The surface covered by the binder was a largely helical face of an EthD domain-containing protein from Actinomycetes, together with neighbouring strands and loops. The binder was a 117-residue nanobody (VHH), and residues are numbered sequentially along each chain, without an antibody numbering scheme.

Target sequence: MPKLIGLFHRKDGLSAAEFRDYYENHHAPFAMSHFAHLFASYTRNYVDAPYADDGAPSHHDGVDVVTEIVFHDESAMHEMFAMAEQDPSLRGAIAADEAAFMNREANRILLVTDHESSAGPGPAEY

Starting binder sequence: QVQLVESGGGLVQPGGSLRLSCAASRSINSHTSAGWYRQAPGKERESVASHLAFDYIQYADSVKGRFTISRDNAKNTVYLQMNSLKPEDTAVYYCTTFGFGDPEDSWGQGTQVTVSS

Predicted structure:
């Protein structure tokens, strides 16, 4: 199953909480409304460290969120890109929504191959 | 803004070949999509070939088997190899490049391809 990793940075002047709120309540629902049928999973991993605990606006050099998208198959991934190719209005809407909360120039997208180890049985009980 | 400069057009006899080039002012990579479009006089612009992100390639039925899209990311260049050209291929050819969620829908001036005896 193909997997994309997004390494995204918050827009200057946003707190970590404001960034997360926009992503969860606006951008993720927007993406789901167009592409949910193509996704096997859609996960946002917000970076908890090394951010300041007070939530003050900060432009760290680090990544603010690691987004994971797993597609059902290569055909589903290709369809997402074909939809964007065929619909400049959709591309414009995506760009505008990202610009509201992301530093888009810093964003990175990776196609990855994941490898997984089997989980252990857990700590022994006494 | 992306600047796109098409080249390689010209006059060719039926059955001939041309190779179009499109130089992009931004880096292109495996995540960048590119496409070739054409417009004949009095007709609507149509998609000819697309090199979508992660090497997903599509062709219009009218050119399938005759045209090949390719790219050289080191040179920021997209190519269209056109073989077995027909008079119906006569048009101005335009290229585009864009990232997913990128509103770049810029068109260059195009390059004229004329196929005639």
């Amino acid at each position: 199953m193909p997997k994309l990793i997004g390494l995204f940075h918050r827009k200057d002047g946003l707190s970590a909480a404001e960034f997360r709120d926009y992503y969860e309540n606006h951008h993720a629902p927007f993406a789901m409304s167009h592409f949910a049928h193509l996704f096997a999973s859609y996960t946002r991993n917000y970076v908890d460290a090394p951010y300041a605990d007070d939530g003050a606006p900060s432009h760290h050099d680090g990544v603010d969120v690691v987004t994971e998208i797993v597609f059902h198959d290569e055909s589903a991934m290709h369809e997402m890109f074909a939809m964007a190719e065929q619909d400049p209005s959709l591309r414009g809407a995506i760009a505008a929504d990202e610009a509201a909360f992301m530093n888009r120039e810093a964003n990175r997208i990776l196609l990855v191959t994941d490898h997984e180890s089997s989980a252990g049985p857990g700590p022994a009980e006494y | 803004q992306v600047q796109l400069v098409e080249s390689g057009g010209g006059l060719v006899q039926p059955g001939g070949s041309l190779r179009l080039s499109c130089a992009a002012s931004r880096s292109i990579n495996s995540h960048t999509s590119a496409g070739w479009y054409r417009q004949a006089p009095g007709k609507e612009r149509e998609s000819v070939a697309s090199h979508l992100a992660f090497d997903y390639i599509q062709y219009a039925d009218s050119v399938k088997g005759r045209f090949t899209i390719s790219r050289d990311n080191a040179k920021n260049t997209v190519y269209l190899q056109m073989n077995s050209l027909k008079p119906e291929d006569t048009a101005v050819y335009y290229c585009t490049t864009f990232g997913f969620g990128d509103p770049e829908d810029s068109w260059g001036q195009g390059t004229q391809v004329t196929v005639s005896s």

All structures and binding changes were computed from predicted interfaces, and none was measured. Each variant carried one binder mutation and was compared with the template, the best design up to that point.

## Variant 1: p.Phe54Gln

The starting design could not be placed reliably on the target, so its CDR2 residue Phe54 had no assignable contacts. The p.Phe54Gln variant was predicted to be a weaker binder than the template. Its placement was also uncertain, and the cost of exchanging an aromatic ring for a polar amide could not be traced to a contact.

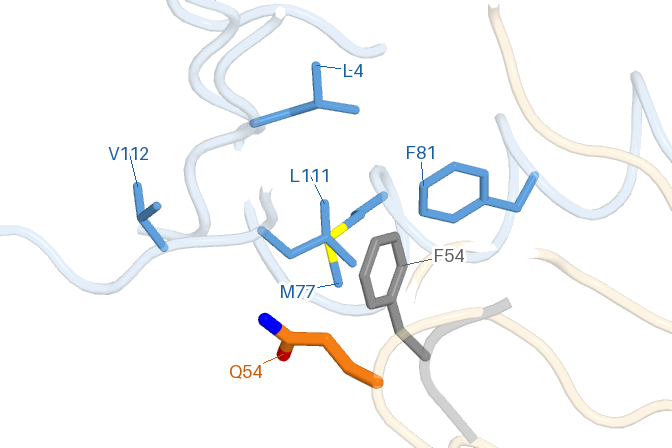
The p.Phe54Gln site, with the old side chain in gray, the new one in orange and target residues, including Leu4, Met77, Phe81 and Leu111, in blue. Only one of the repeated predictions is pictured each time, with dashes for its possible hydrogen bonds; the discussion ignores those that don't recur across predictions.

## Variant 2: p.Leu52Met

Leu52, in CDR2, likewise had no known partners. With p.Leu52Met, the binder was expected to bind about as avidly as the template, which was kept. The complex stayed ill defined, but one flexible hydrophobic side chain plausibly substituted for another of similar size.

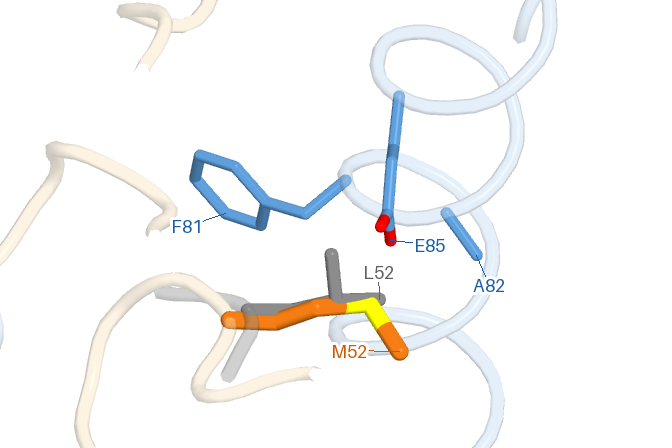
The p.Leu52Met site with target Phe81, Ala82 and Glu85.

## Variant 3: p.Phe100Arg

The contacts of Phe100, in CDR3, were undetermined. Under p.Phe100Arg, predicted binding was worse. No dependable pose emerged, although a charged side chain would be a poor replacement for a ring that needed burying.

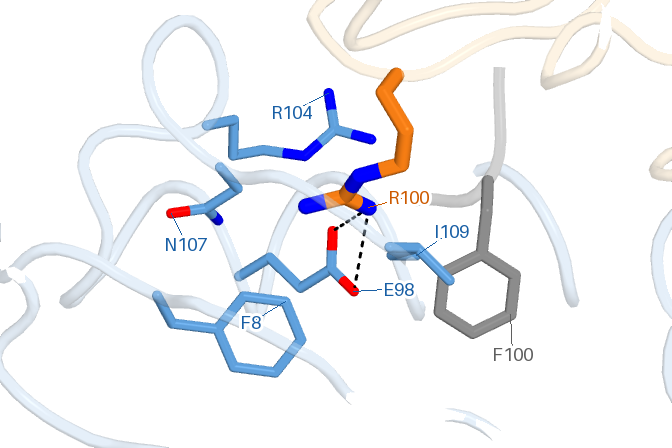
The p.Phe100Arg site with target Phe8, Glu98, Arg104 and Ile109, the old binder superposed on the new pose.

## Variant 4: p.Ser50Asn

Ser50, in CDR2, had no established contacts. The computed change in binding for p.Ser50Asn was negligible, and the template was retained. Asn50 only grazed target Glu85, apparently too lightly to matter.

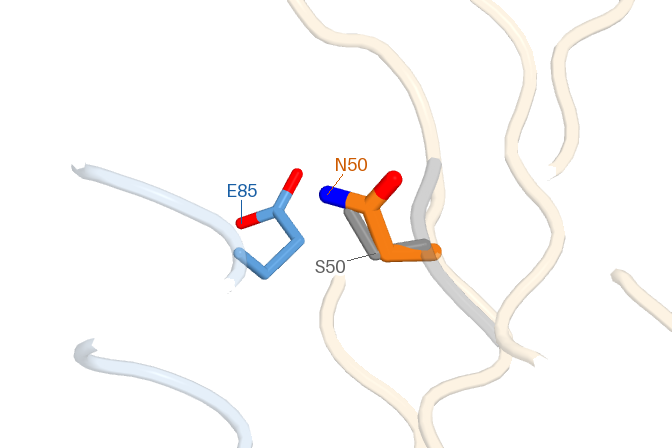
The p.Ser50Asn site with target Glu85.

## Variant 5: p.Asp105Glu

Asp105, in CDR3, had no identifiable partner. Modelled binding with p.Asp105Glu held roughly level, so the template stood. The mutation lengthened the side chain while preserving its charge, and left the pose unresolved.

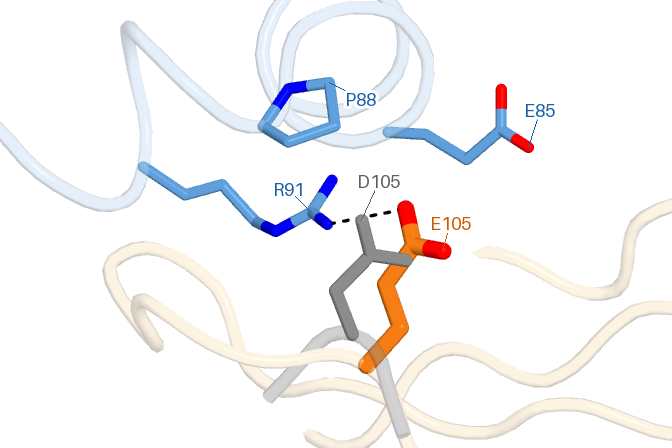
The p.Asp105Glu site with target Glu85, Pro88 and Arg91.

## Variant 6: p.Phe54Ala

The ring of Phe54, still without assigned contacts, was cut back to a methyl group. The p.Phe54Ala mutation was expected to lower affinity for the target. Placement remained unreliable, but the losses with both Gln and Ala suggested that this position needed hydrophobic bulk.

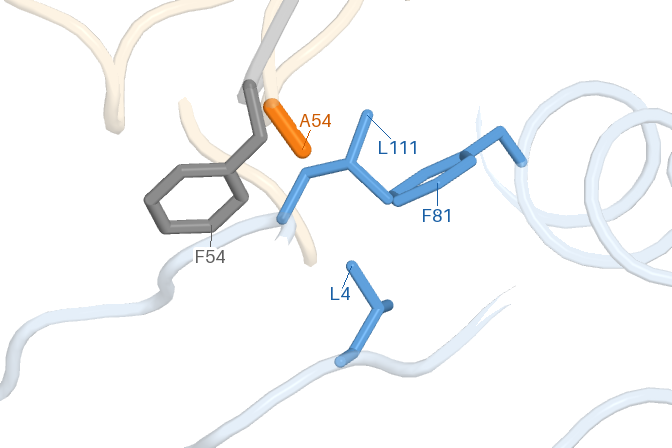
The p.Phe54Ala site with target Leu4, Phe81 and Leu111, the old binder superposed on the new pose.

## Variant 7: p.Asp105Ala

Here Asp105, whose partners were unknown, lost its carboxylate. The p.Asp105Ala variant was essentially no different from the template in predicted binding and was not adopted. Its pose was also indeterminate, and the charge appeared to contribute little in this background.

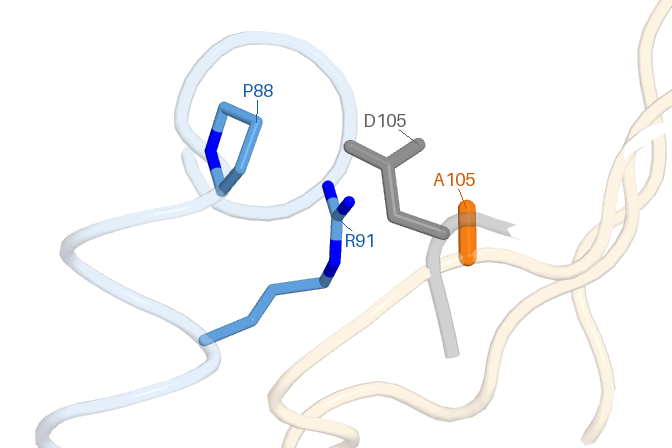
The p.Asp105Ala site with target Pro88 and Arg91.

## Variant 8: p.Asp102Ser

Asp102, another CDR3 acid, had no defined contacts. The binder with p.Asp102Ser was expected to bind more avidly and became the template. The complex could now be placed, with a backbone hydrogen bond between Ser102 and target Arg104. A small, neutral residue may have let the loop settle near the target's acidic Glu98 and Glu105.

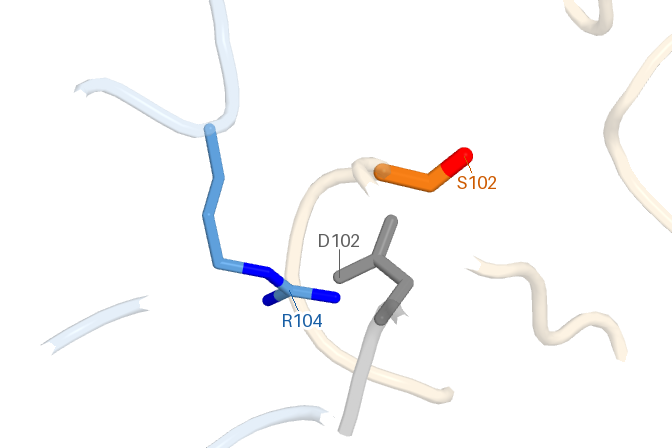
The p.Asp102Ser site with target Arg104, the old binder superposed on the new pose.

## Variant 9: p.Phe98Ser

In the new template, Phe98 of CDR3 lay against target Glu85 and Arg91. Under p.Phe98Ser, predicted binding was much worse. The binder no longer had a reliable position, suggesting that the ring, resting on the aliphatic portions of those side chains, had helped anchor it.

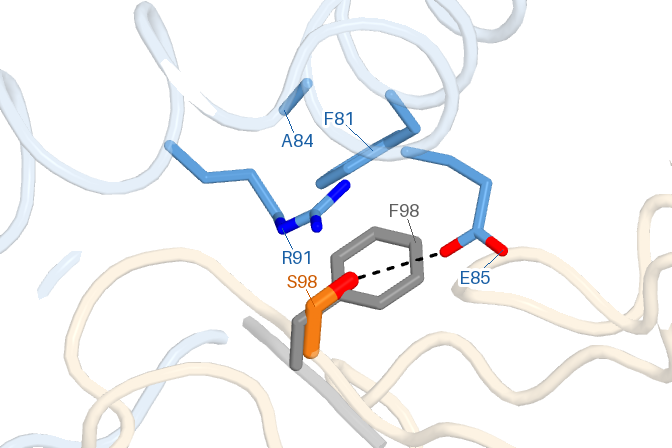
The p.Phe98Ser site with target Phe81, Ala84, Glu85 and Arg91.

## Variant 10: p.Phe98Asn

The same ring, in contact with target Glu85 and Arg91, was replaced by an amide. The computed change for p.Phe98Asn was a decrease in binding. The pose again became uncertain, probably because Asn, like Ser, offered no broad nonpolar face.

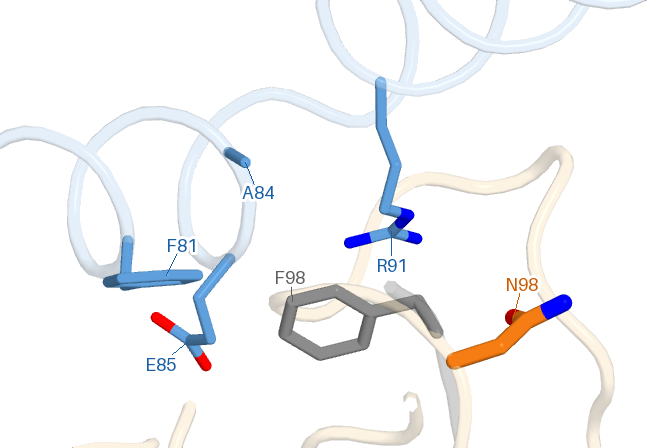
The p.Phe98Asn site with target Phe81, Ala84, Glu85 and Arg91, the variant superposed on the earlier design's pose.

## Variant 11: p.Ala53Pro

Ala53, in CDR2, touched target Phe81. Modelled binding with p.Ala53Pro improved greatly, and the mutation was carried forward. Pro53 kept the Phe81 contact. Elsewhere, binder Ser33 gained packing against target Glu85 while binder Ser50 lost it, and framework Tyr37 met target Gln86 and Pro88. Proline restricts the backbone and sits well against aromatic rings, so it may have stiffened CDR2 in a shape that seated the whole binder better.

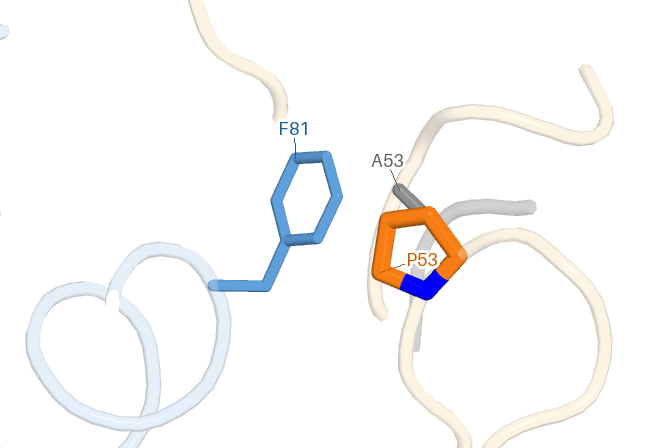
The p.Ala53Pro site with target Phe81.

## Variant 12: p.His31Leu

His31, in CDR1, rested on target Ile109. The p.His31Leu mutation was expected to raise affinity and joined the template. Leu31 reached both Ile109 and Leu110, although binder Phe54 parted from target Leu4 and Phe81. An aliphatic side chain probably suited this hydrophobic strand better than a polar imidazole.

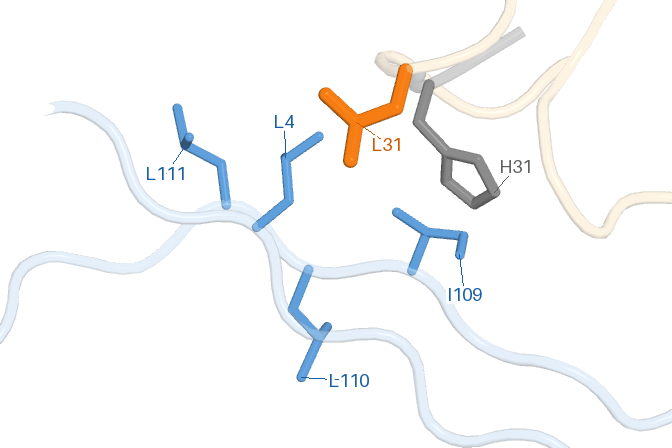
The p.His31Leu site with target Leu4, Ile109, Leu110 and Leu111.

## Variant 13: p.Phe100Trp

Phe100 now nestled among target Phe35, Met80, Phe81, Ala84 and Ile94. The p.Phe100Trp variant was predicted to be a much weaker binder than the template. Trp100 touched the same residues, so the contacts did not explain the loss. The pocket may fit a phenyl ring closely, accepting neither the larger indole nor the charged Arg tried earlier.

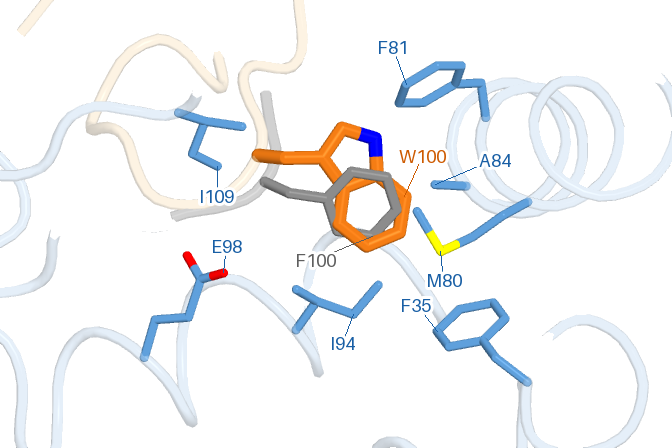
The p.Phe100Trp site with target Phe35, Met80, Phe81, Ala84 and Ile94.

## Variant 14: p.Phe98His

In this template, Phe98 contacted target Ala84, Arg91 and Ile94. With p.Phe98His, the binder was expected to bind far less avidly. His98 hydrogen-bonded to Glu85 and lay against Glu85 and Arg91, but left Ala84 and Ile94, and the binder shifted. Its Leu31 lost target Leu110, Ser33 lost Glu85, and Tyr37 lost a hydrogen bond to the Glu85 backbone, while Phe54 returned to Leu4 and Phe81. As with Ser and Asn, polarity seemed a poor exchange for nonpolar packing.

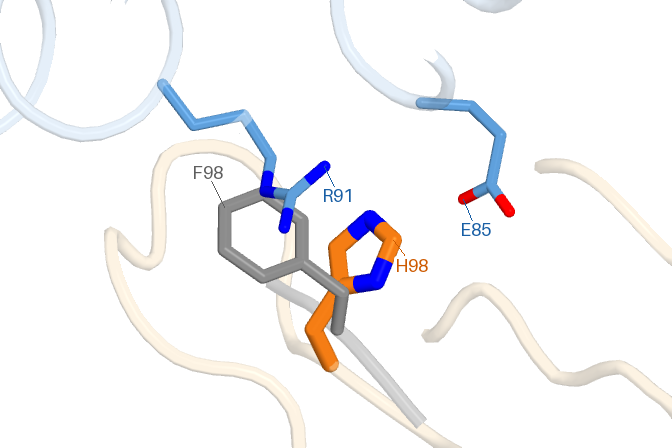
The p.Phe98His site with target Glu85 and Arg91, the old binder superposed on the new pose.

## Variant 15: p.Gly101Ser

Gly101, in CDR3, made backbone hydrogen bonds to target Glu98 and Asn107. Under p.Gly101Ser, predicted binding was worse. Ser101 kept those bonds, added another to Glu98 and touched target Phe8, so lost contacts were not the explanation. The loop may have required the backbone freedom or small size of glycine.

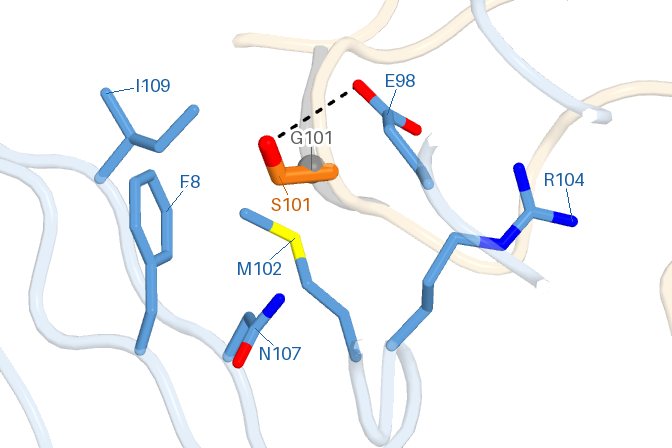
The p.Gly101Ser site with target Phe8, Glu98, Arg104 and Asn107.

## Variant 16: p.Ser102Asp

Ser102, hydrogen-bonded through its backbone to target Arg104, was returned to the starting residue. The computed change for p.Ser102Asp was a large decrease in binding. The binder moved, and the Asp102 backbone bonded to target Arg91 instead. Binder Leu31 and Ser33 lost Leu110 and Glu85, respectively, Tyr37 traded its bond to the Glu85 backbone for one to the side chain, and Phe54 regained Leu4 and Phe81. The improved seating evidently still depended on position 102.

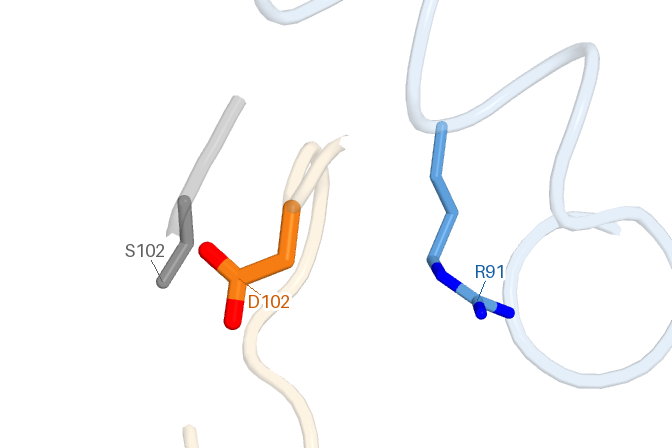
The p.Ser102Asp site with target Arg91, the old binder superposed on the new pose.

## Variant 17: p.Ser102Glu

Ser102, with its backbone bond to target Arg104, was next replaced by a longer acid. Modelled binding with p.Ser102Glu worsened sharply. Glu102 found no steady partner, and the pose shifted. Binder Leu31 left Leu110 and Tyr37 left Gln86 and Pro88, while Phe54 met Leu4 and Phe81 and Phe98 met Glu85. Both acids thus fared poorly despite the nearby Arg104, possibly through repulsion from target Glu98 and Glu105.

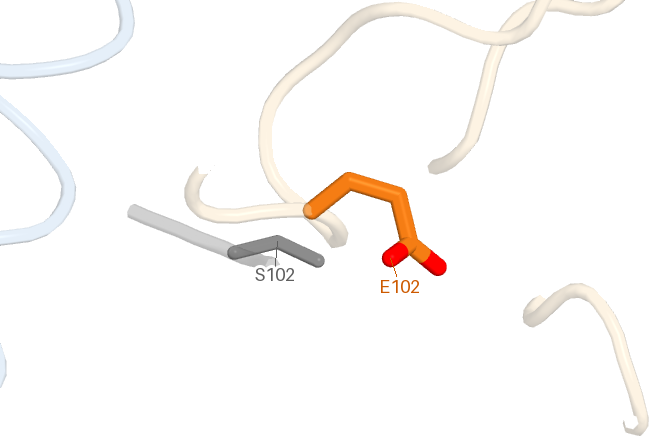
The p.Ser102Glu site, with no target residue close enough to be drawn.

## Final design and target preferences

The best design combined p.Asp102Ser, p.Ala53Pro and p.His31Leu. It was predicted to bind far better than the starting design, through a confidently modelled interface.

Final binder sequence: QVQLVESGGGLVQPGGSLRLSCAASRSINSLTSAGWYRQAPGKERESVASHLPFDYIQYADSVKGRFTISRDNAKNTVYLQMNSLKPEDTAVYYCTTFGFGSPEDSWGQGTQVTVSS

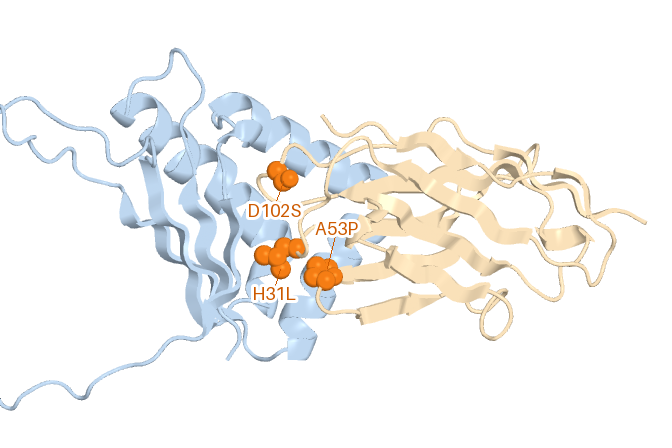
The final complex, with the target in pale blue, the binder in pale orange and the side chains that differ from the start as orange spheres.

The predictions favored a hydrophobic core of binder residues: Phe100 in the pocket formed by target Phe35, Met80, Phe81, Ala84 and Ile94, and Phe98 against Ala84, Arg91 and Ile94. Around these, they favored a rigid Pro53 on target Phe81, an aliphatic Leu31 on Ile109 and Leu110, and hydrophobic bulk at position 54, where Phe finally contacted Met77 and Leu111. In CDR3, they favored Gly101 and a small, neutral Ser102, whose backbones bonded to target Glu98, Asn107 and Arg104.

Polar contacts completed the modelled interface. Binder Tyr37 and Ser50 hydrogen-bonded to target Glu85 and Gln86, and binder Arg26 and Asp105 formed salt bridges with target Glu105 and Arg104, respectively. Their importance remained unsettled, since Tyr37 and Arg26 were never mutated, and the neutral results at positions 50, 52 and 105 came from the poorly placed starting design.

The predictions disfavored acids at binder position 102, polar residues at 98, Arg or Trp at 100, Gln or Ala at 54, and Ser at 101. They rewarded closely fitted nonpolar side chains more than added hydrogen bonds or extra size.